# Tuning a minibinder against a viral amidotransferase subunit

The target is aspartyl/glutamyl-tRNA(Asn/Gln) amidotransferase subunit B from unclassified Caudoviricetes, possibly just one domain of it: MEEGELTGGLPIYSDVEYLSKVPGMEPACKLIEESDLIYTINRLIVDNPDKTKLAKDKPMLAGWFIGQVMKEYGGKPDPTRVTTLVQRYLFGEKK

The starting design is an 88-residue minibinder: QDEINRRLFRIFKETVDQMIAALRNPERSEEDKKIIIRVLFRLIKRQKKYIRGNKELLEEFKEILKKVFDVIKDNPEAAKKLLEIILQ

The predicted pose of the binder on its target:
Amino acid sequence: MEEGELTGGLPIYSDVEYLSKVPGMEPACKLIEESDLIYTINRLIVDNPDKTKLAKDKPMLAGWFIGQVMKEYGGKPDPTRVTTLVQRYLFGEKK
Amino acid sequence: QDEINRRLFRIFKETVDQMIAALRNPERSEEDKKIIIRVLFRLIKRQKKYIRGNKELLEEFKEILKKVFDVIKDNPEAAKKLLEIILQ
Repeated sequence: MEEGELTGGLPIYSDVEYLSKVPGMEPACKLIEESDLIYTINRLIVDNPDKTKLAKDKPMLAGWFIGQVMKEYGGKPDPTRVTTLVQRYLFGEKK
Repeated sequence: QDEINRRLFRIFKETVDQMIAALRNPERSEEDKKIIIRVLFRLIKRQKKYIRGNKELLEEFKEILKKVFDVIKDNPEAAKKLLEIILQ
């Protein structure tokens, strides 16, 4: 079910945004936000196997994944952080 | 895939530990604790989906749930809600 209610209806300014302003809760909120980005990246990889395979040969295609993440979050996440996470999980950990 | 799932579980574990500590803080308002519990249960529900088939992570998950139950045990409505989440 890809109705816009979850991708566009998951309130990023919901309980987590409230807690981010509560003294002492910011570190937990940052962890929650990081995990949410990772879940989204994983879903995009799983849902787009052809692009994932192509990106391994053409690293510039990571931009497509980065763009999709930024679009789903309304441009709010730090693009450098999104880029780092996309590259990590699209190309794997360095050896 | 296993690497992503283990990373997510590590973040989940760290996050839950911090939220448990926040719930144990007597200076926090009941309104804030209610919101913390709501977020905590959402995290548990999401994480449950990604443990399937991994016995090691399942055992760690169960240990975390025991800690959560311990911190909310005096709130019967919260305890009932957590059990419903676990049994789904």

The site is mostly helical. The target offers nonpolar side chains such as Leu19, Met25, Leu31 and Ile32, the acids Asp15, Glu34 and Asp36, the ring of Tyr39 and, near its C-terminus, Arg88 and Tyr89. The binder meets this surface with its first two helices.

All structures and outcomes here are computed predictions, not measurements. Each design adds binder mutations to the current lead, the best design so far.

## 1. Ile4Val and Gln18Ile

Problem: What do Ile4Val and Gln18Ile, both in helix 1, do to the starting design?

Solution: Predicted affinity rises, and this becomes the current lead. Val4 keeps the contacts with target Asn42 and Tyr89. Ile18 gives up a hydrogen bond to the backbone of target Ala28 but rests against both Ala28 and Pro27. That nonpolar patch may suit isoleucine better, though either mutation could be responsible.

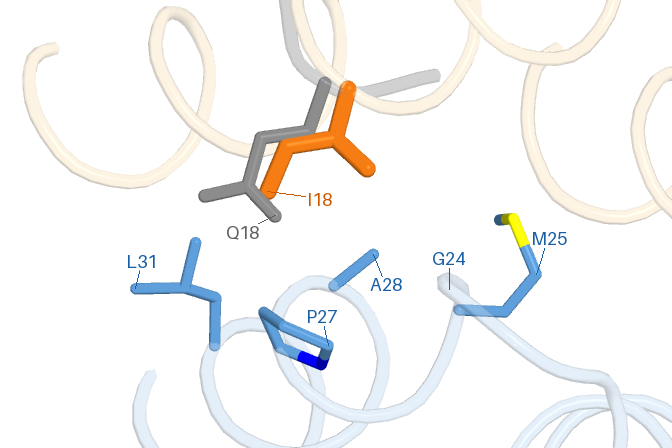
Gln18Ile, with the old side chain gray, the new one orange, and target residues including Pro27 and Ala28 blue. Each close-up shows one of several predicted models, with close polar atoms joined by dashes; the text follows the consensus of the predictions, so the two can differ.

## 2. Leu8Ala and Glu14Pro

Problem: How does helix 1 respond to Leu8Ala and Glu14Pro?

Solution: The design ranks worse and is dropped. Leu8 lies against target Ser35, Ile38 and Tyr39, whereas alanine reaches only Tyr39. Pro14 makes fuller contact with target Leu31 than glutamate does, but proline tends to disrupt helices. Lost packing and backbone strain are both plausible causes.

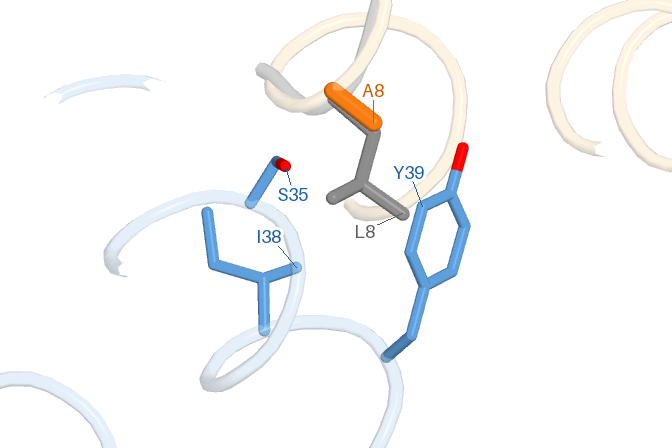
Leu8Ala beside target Ser35, Ile38 and Tyr39.

## 3. Val39His and Tyr50Ile

Problem: What happens with Val39His and Tyr50Ile in helix 2?

Solution: The pair is predicted to be neutral, so the lead stands. His39 still touches target Leu19 and replaces packing against target Asp15 with a hydrogen bond to its backbone. Ile50, like the tyrosine, meets target Tyr39. Elsewhere, gains and losses around target Val22, Met25 and Ile32 may cancel.

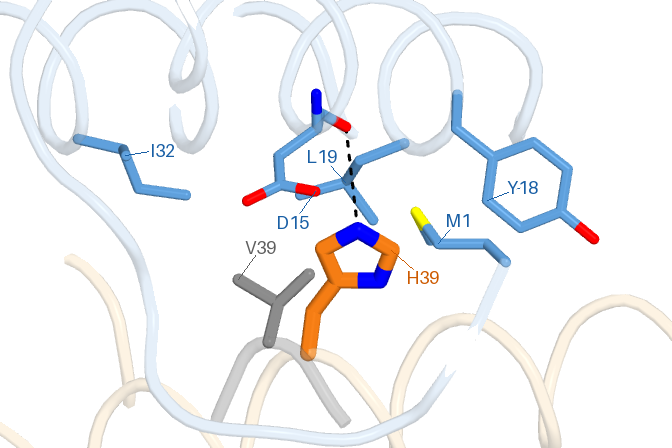
Val39His among target Asp15, Tyr18 and Leu19.

## 4. Glu3Arg and Thr15Asp

Problem: Do the charge changes Glu3Arg and Thr15Asp in helix 1 matter?

Solution: Predicted affinity holds roughly steady, and neither is kept. Arg3 forms a salt bridge with target Glu93, which Glu3 only grazes. Asp15 on the binder keeps target Ile32 and hydrogen-bonds to Ser35, but loses Ala28 and Leu31. The binder also shifts, taking Val4 off target Tyr89, so lost packing may offset the new polar bonds.

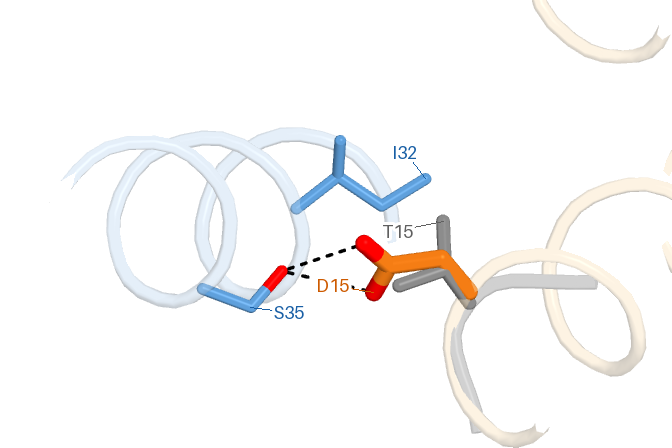
Thr15Asp near target Ile32 and Ser35, with the old binder overlaid on the new pose.

## 5. Glu3Met and Arg7Asp

Problem: What comes of Glu3Met and Arg7Asp, a turn apart in helix 1?

Solution: This design is expected to be a stronger binder and becomes the current lead. Arg7 pairs with target Glu34 but sits near the like charge of target Arg88. Asp7 instead forms a salt bridge with Arg88, and both touches and hydrogen-bonds to target Tyr89. Where Glu3 makes little contact, Met3 settles against target Arg88, Tyr89 and Gly92. Turning repulsion into attraction while adding packing is a likely explanation, though the two contributions cannot be separated here.

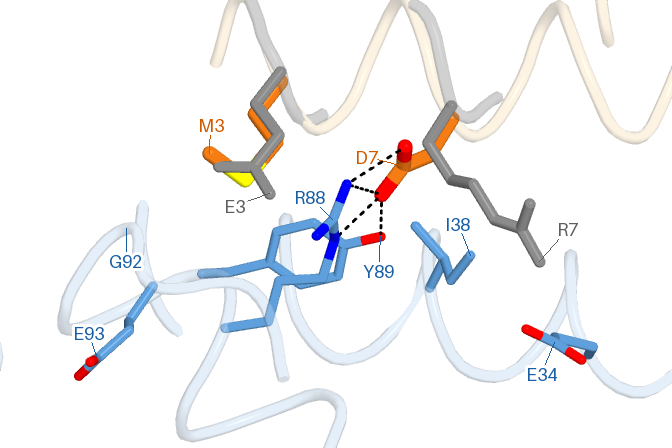
Arg7Asp and Glu3Met with target Glu34, Arg88, Tyr89 and Gly92.

## 6. Asp7Leu and Ile11Arg

Problem: How do Asp7Leu and Ile11Arg fare in helix 1?

Solution: Predicted affinity falls sharply, and the lead is unchanged. Leucine cannot make aspartate's bonds to target Arg88 and Tyr89, and binder Met3 loses its packing too. Arg11 keeps target Leu31, leaves Ser35 and gains a salt bridge with Glu34, which apparently does not compensate.

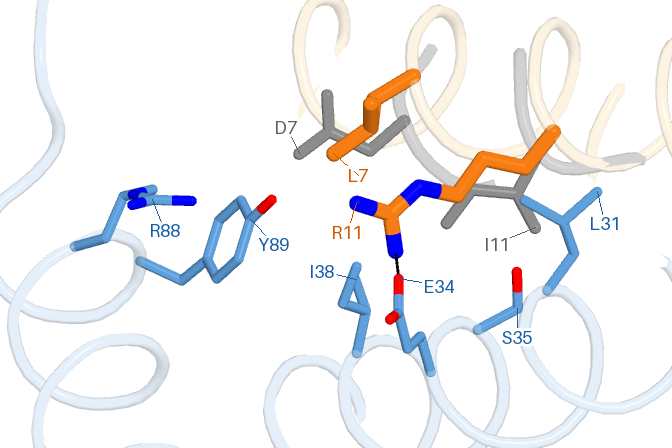
Ile11Arg and Asp7Leu with target Leu31, Glu34, Arg88 and Tyr89.

## 7. Ile11Leu and Tyr50Ile

Problem: What is the effect of Ile11Leu in helix 1 with Tyr50Ile in helix 2?

Solution: The design ranks about level with the current lead, which stays. Leu11 holds target Glu34 and Ser35 but lets go of Leu31, while Ile50 remains against target Tyr39. Binder Leu8, Thr15 and Ile18 also shed some packing, and the contacts do not explain why this costs so little.

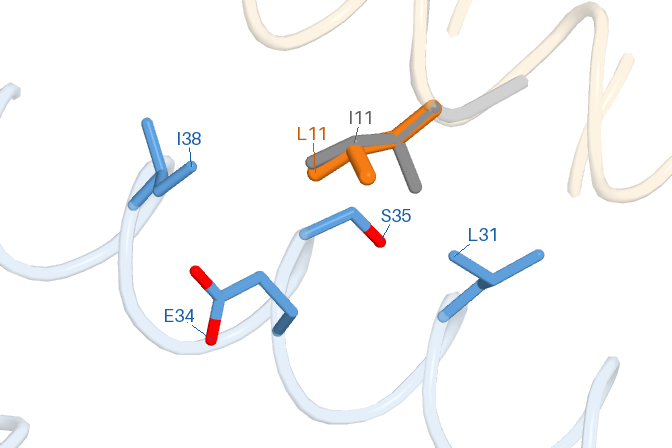
Ile11Leu facing target Leu31, Glu34 and Ser35.

## 8. Asp7Ile and Leu8Phe

Problem: Where do the helix 1 neighbors Asp7Ile and Leu8Phe take the design?

Solution: The predicted effect is strongly negative, and both are discarded. Ile7 touches target Tyr89 but offers neither the hydrogen bond nor the salt bridge to Arg88, and binder Met3 again disengages. Phe8 retains target Ile38 and Tyr39 but not Ser35. The lost polar bonds probably matter, and the bulky ring may add to the cost.

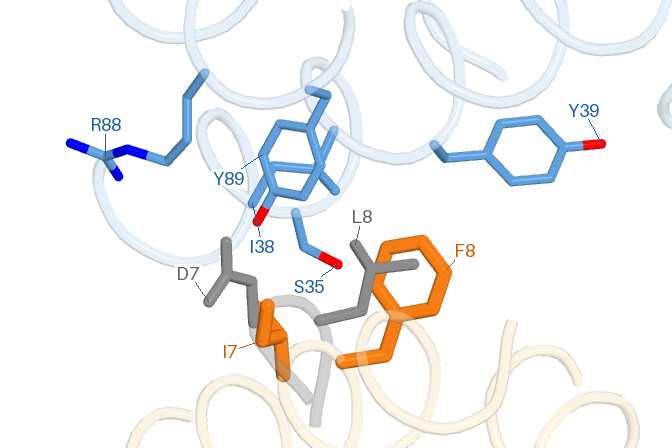
Leu8Phe and Asp7Ile with target Ile38, Tyr39, Arg88 and Tyr89.

## 9. Ile11Asn and Asp32Phe

Problem: What follows from Ile11Asn in helix 1 and Asp32Phe in helix 2?

Solution: Predicted affinity hardly moves, so the lead remains. Asn11 stays on target Leu31 and swaps packing against Glu34 and Ser35 for hydrogen bonds, a reasonable fit for this partly polar spot. Phe32 covers target Leu19, Val22 and Met25, where aspartate meets only Val22. Possibly offsetting this, binder Arg46 loses its bond to target Ser35, and binder Arg10 comes near target Arg88.

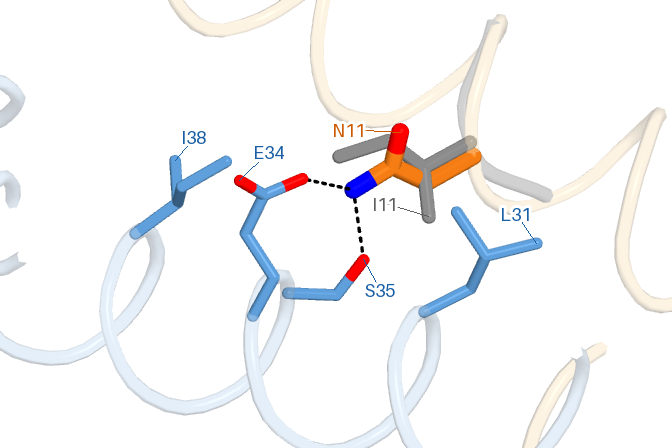
Ile11Asn beside target Leu31, Glu34 and Ser35.

## 10. Thr15Tyr and Ile35Ala

Problem: How do Thr15Tyr in helix 1 and Ile35Ala in helix 2 play out?

Solution: Together they are predicted to be neutral and are set aside. Tyr15 meets the same target residues as threonine: Ala28, Leu31 and Ile32. The small Ala35 keeps target Tyr18 but no longer reaches Leu19 or Val22. Either that packing is dispensable or the larger ring makes up for it.

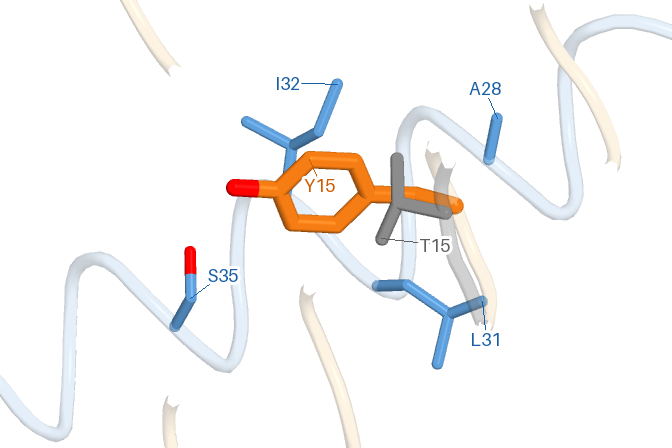
Thr15Tyr against target Ala28, Leu31 and Ile32.

## 11. Asp7His and Glu14Phe

Problem: What do Asp7His and Glu14Phe bring to helix 1?

Solution: The result is expected to be a weaker binder and is not adopted. Histidine, usually uncharged, loses the bonds to target Arg88 and Tyr89 and only skims the surface, while binder Met3 comes away. Phe14, like glutamate, merely brushes target Leu31, making position 7 the likelier cause.

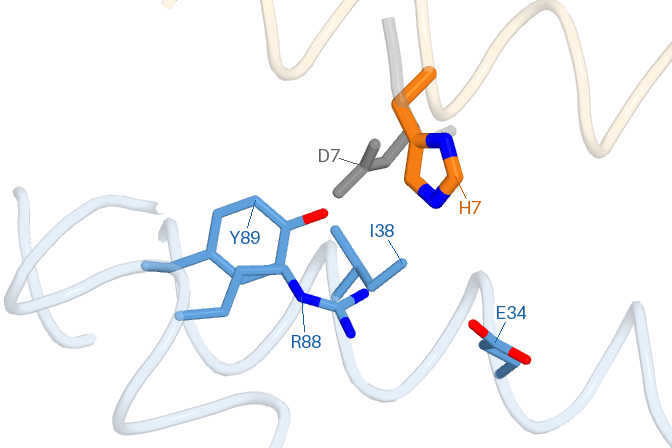
Asp7His near target Glu34, Ile38, Arg88 and Tyr89.

## 12. Asp7Arg and Tyr50Ile

Problem: What if Asp7Arg restores the original helix 1 residue, alongside Tyr50Ile in helix 2?

Solution: The design ranks worse, leaving the lead in place. Arg7 regains its salt bridge with target Glu34 but forfeits Arg88 and Tyr89. Ile50 still meets target Tyr39 and appears in two neutral designs, so suspicion falls on Arg7. Binder Met3 loses its contacts here too, suggesting that they depend on Asp7.

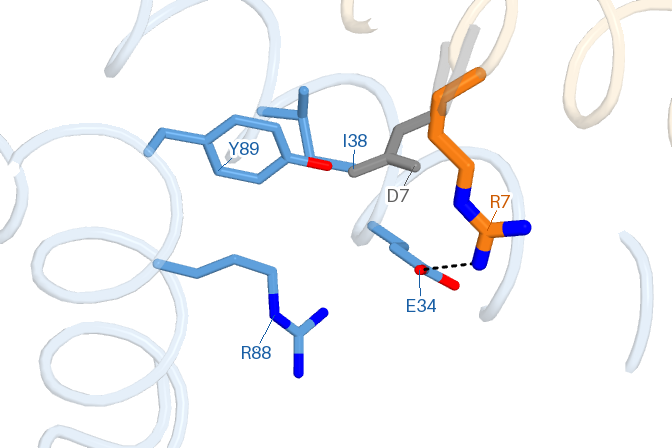
Asp7Arg with target Glu34, Arg88 and Tyr89.

## 13. Asp7Tyr and Gln47Val

Problem: How does Asp7Tyr in helix 1 combine with Gln47Val in helix 2?

Solution: The pair is predicted to be deleterious and is left behind. Tyr7 leans on target Ile38 instead of bonding to Arg88 and Tyr89, and binder Met3 loses its hold. Valine cannot replace the hydrogen bond from Gln47 to target Tyr39 and finds no lasting contact. Both mutations may contribute.

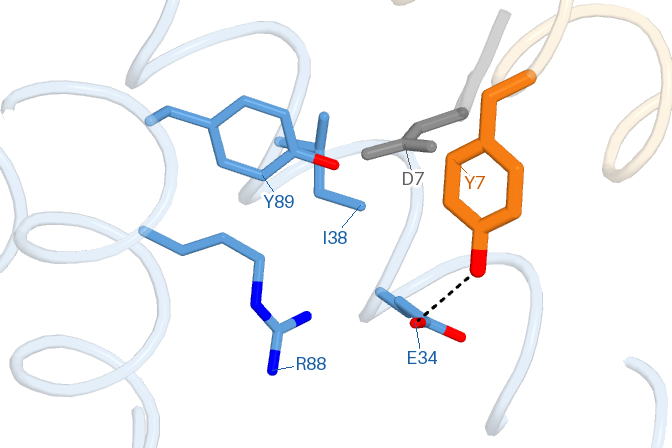
Asp7Tyr among target Ile38, Arg88 and Tyr89.

## 14. Glu14Met and Tyr50Phe

Problem: Do Glu14Met in helix 1 and Tyr50Phe in helix 2 change the ranking?

Solution: The design ranks about the same, and the lead carries on. Met14 turns a glancing contact with target Leu31 into real packing. Phe50 sits against target Tyr39 as tyrosine does, which suggests the hydroxyl adds little.

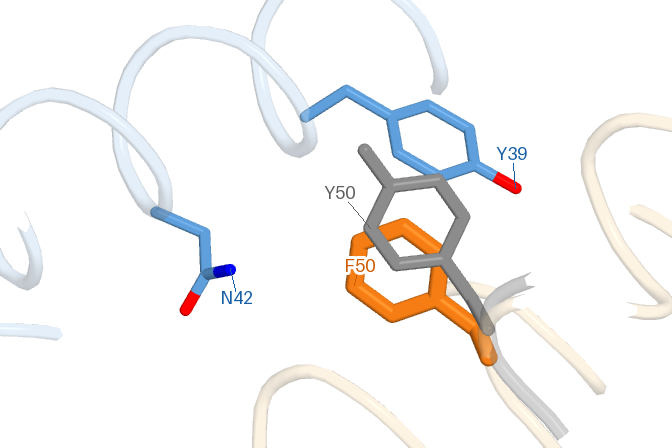
Tyr50Phe next to target Tyr39 and Asn42.

## 15. Val4Leu and Ile36Phe

Problem: What results from Val4Leu in helix 1 and Ile36Phe in helix 2?

Solution: The predicted effect is neutral, and neither is retained. Leu4 adds target Ile38 to Asn42 and Tyr89, and Phe36 adds target Leu19 to Val22 and Met25. However, binder Ile35 and Val39 lose touch with Leu19, so the extra bulk may mostly redistribute packing.

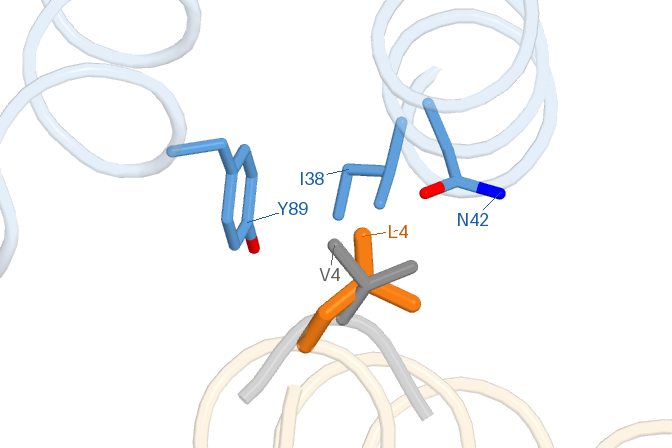
Val4Leu with target Ile38, Asn42 and Tyr89.

## 16. Met3Leu and Ile18Met

Problem: How do Met3Leu and Ile18Met in helix 1 compare with the current lead?

Solution: Predicted affinity is essentially unchanged, so the lead holds. Leu3 keeps target Arg88, Tyr89 and Gly92 and adds Glu93, which also gains a salt bridge from binder Arg6. Met18 stays on target Pro27 and Ala28 while trading Met25 for Leu31. Both positions seem to accept another nonpolar side chain.

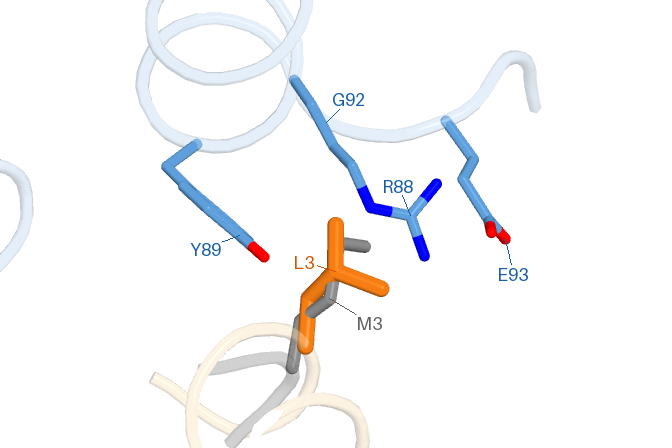
Met3Leu beside target Arg88, Tyr89, Gly92 and Glu93.

## What this target wants

The best is design 5, which carries Glu3Met, Ile4Val, Arg7Asp and Gln18Ile. It ranks far better than the start, and its interface is predicted with confidence.

Its sequence is: QDMVNRDLFRIFKETVDIMIAALRNPERSEEDKKIIIRVLFRLIKRQKKYIRGNKELLEEFKEILKKVFDVIKDNPEAAKKLLEIILQ

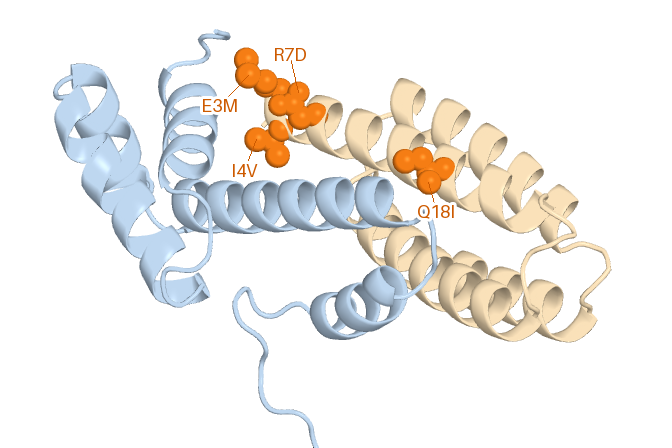
The final complex, with the target pale blue, the binder pale orange and the mutated side chains as orange spheres.

The predictions most clearly favor aspartate at binder position 7, bonded to target Arg88 and Tyr89, with methionine or leucine nearby at position 3. Every design that replaces Asp7, whether with leucine, isoleucine, histidine, arginine or tyrosine, ranks lower and loses the Met3 packing, although each also carries a second mutation.

Along the rest of helix 1, they favor nonpolar residues: valine or leucine at 4, leucine at 8, and isoleucine or methionine at 18. Positions 11 and 15 appear to tolerate both nonpolar and hydrogen-bonding contacts.

On helix 2, binder Ile35, Ile36 and Val39 cover the greasy patch around target Leu19 and Val22. Binder Arg38 and Arg42 pair with target Asp15, and binder Arg46 with target Asp36, though no design tests these arginines. Binder Gln47 hydrogen-bonds to target Tyr39, beside a position 50 that accepts tyrosine, phenylalanine or isoleucine.

Beyond keeping Asp7, the predictions advise caution with alanine or phenylalanine at 8, proline within helix 1 and valine at 47, none of which is tested alone. Larger side chains at 32 and 36 bring no predicted gain in the pairs tried.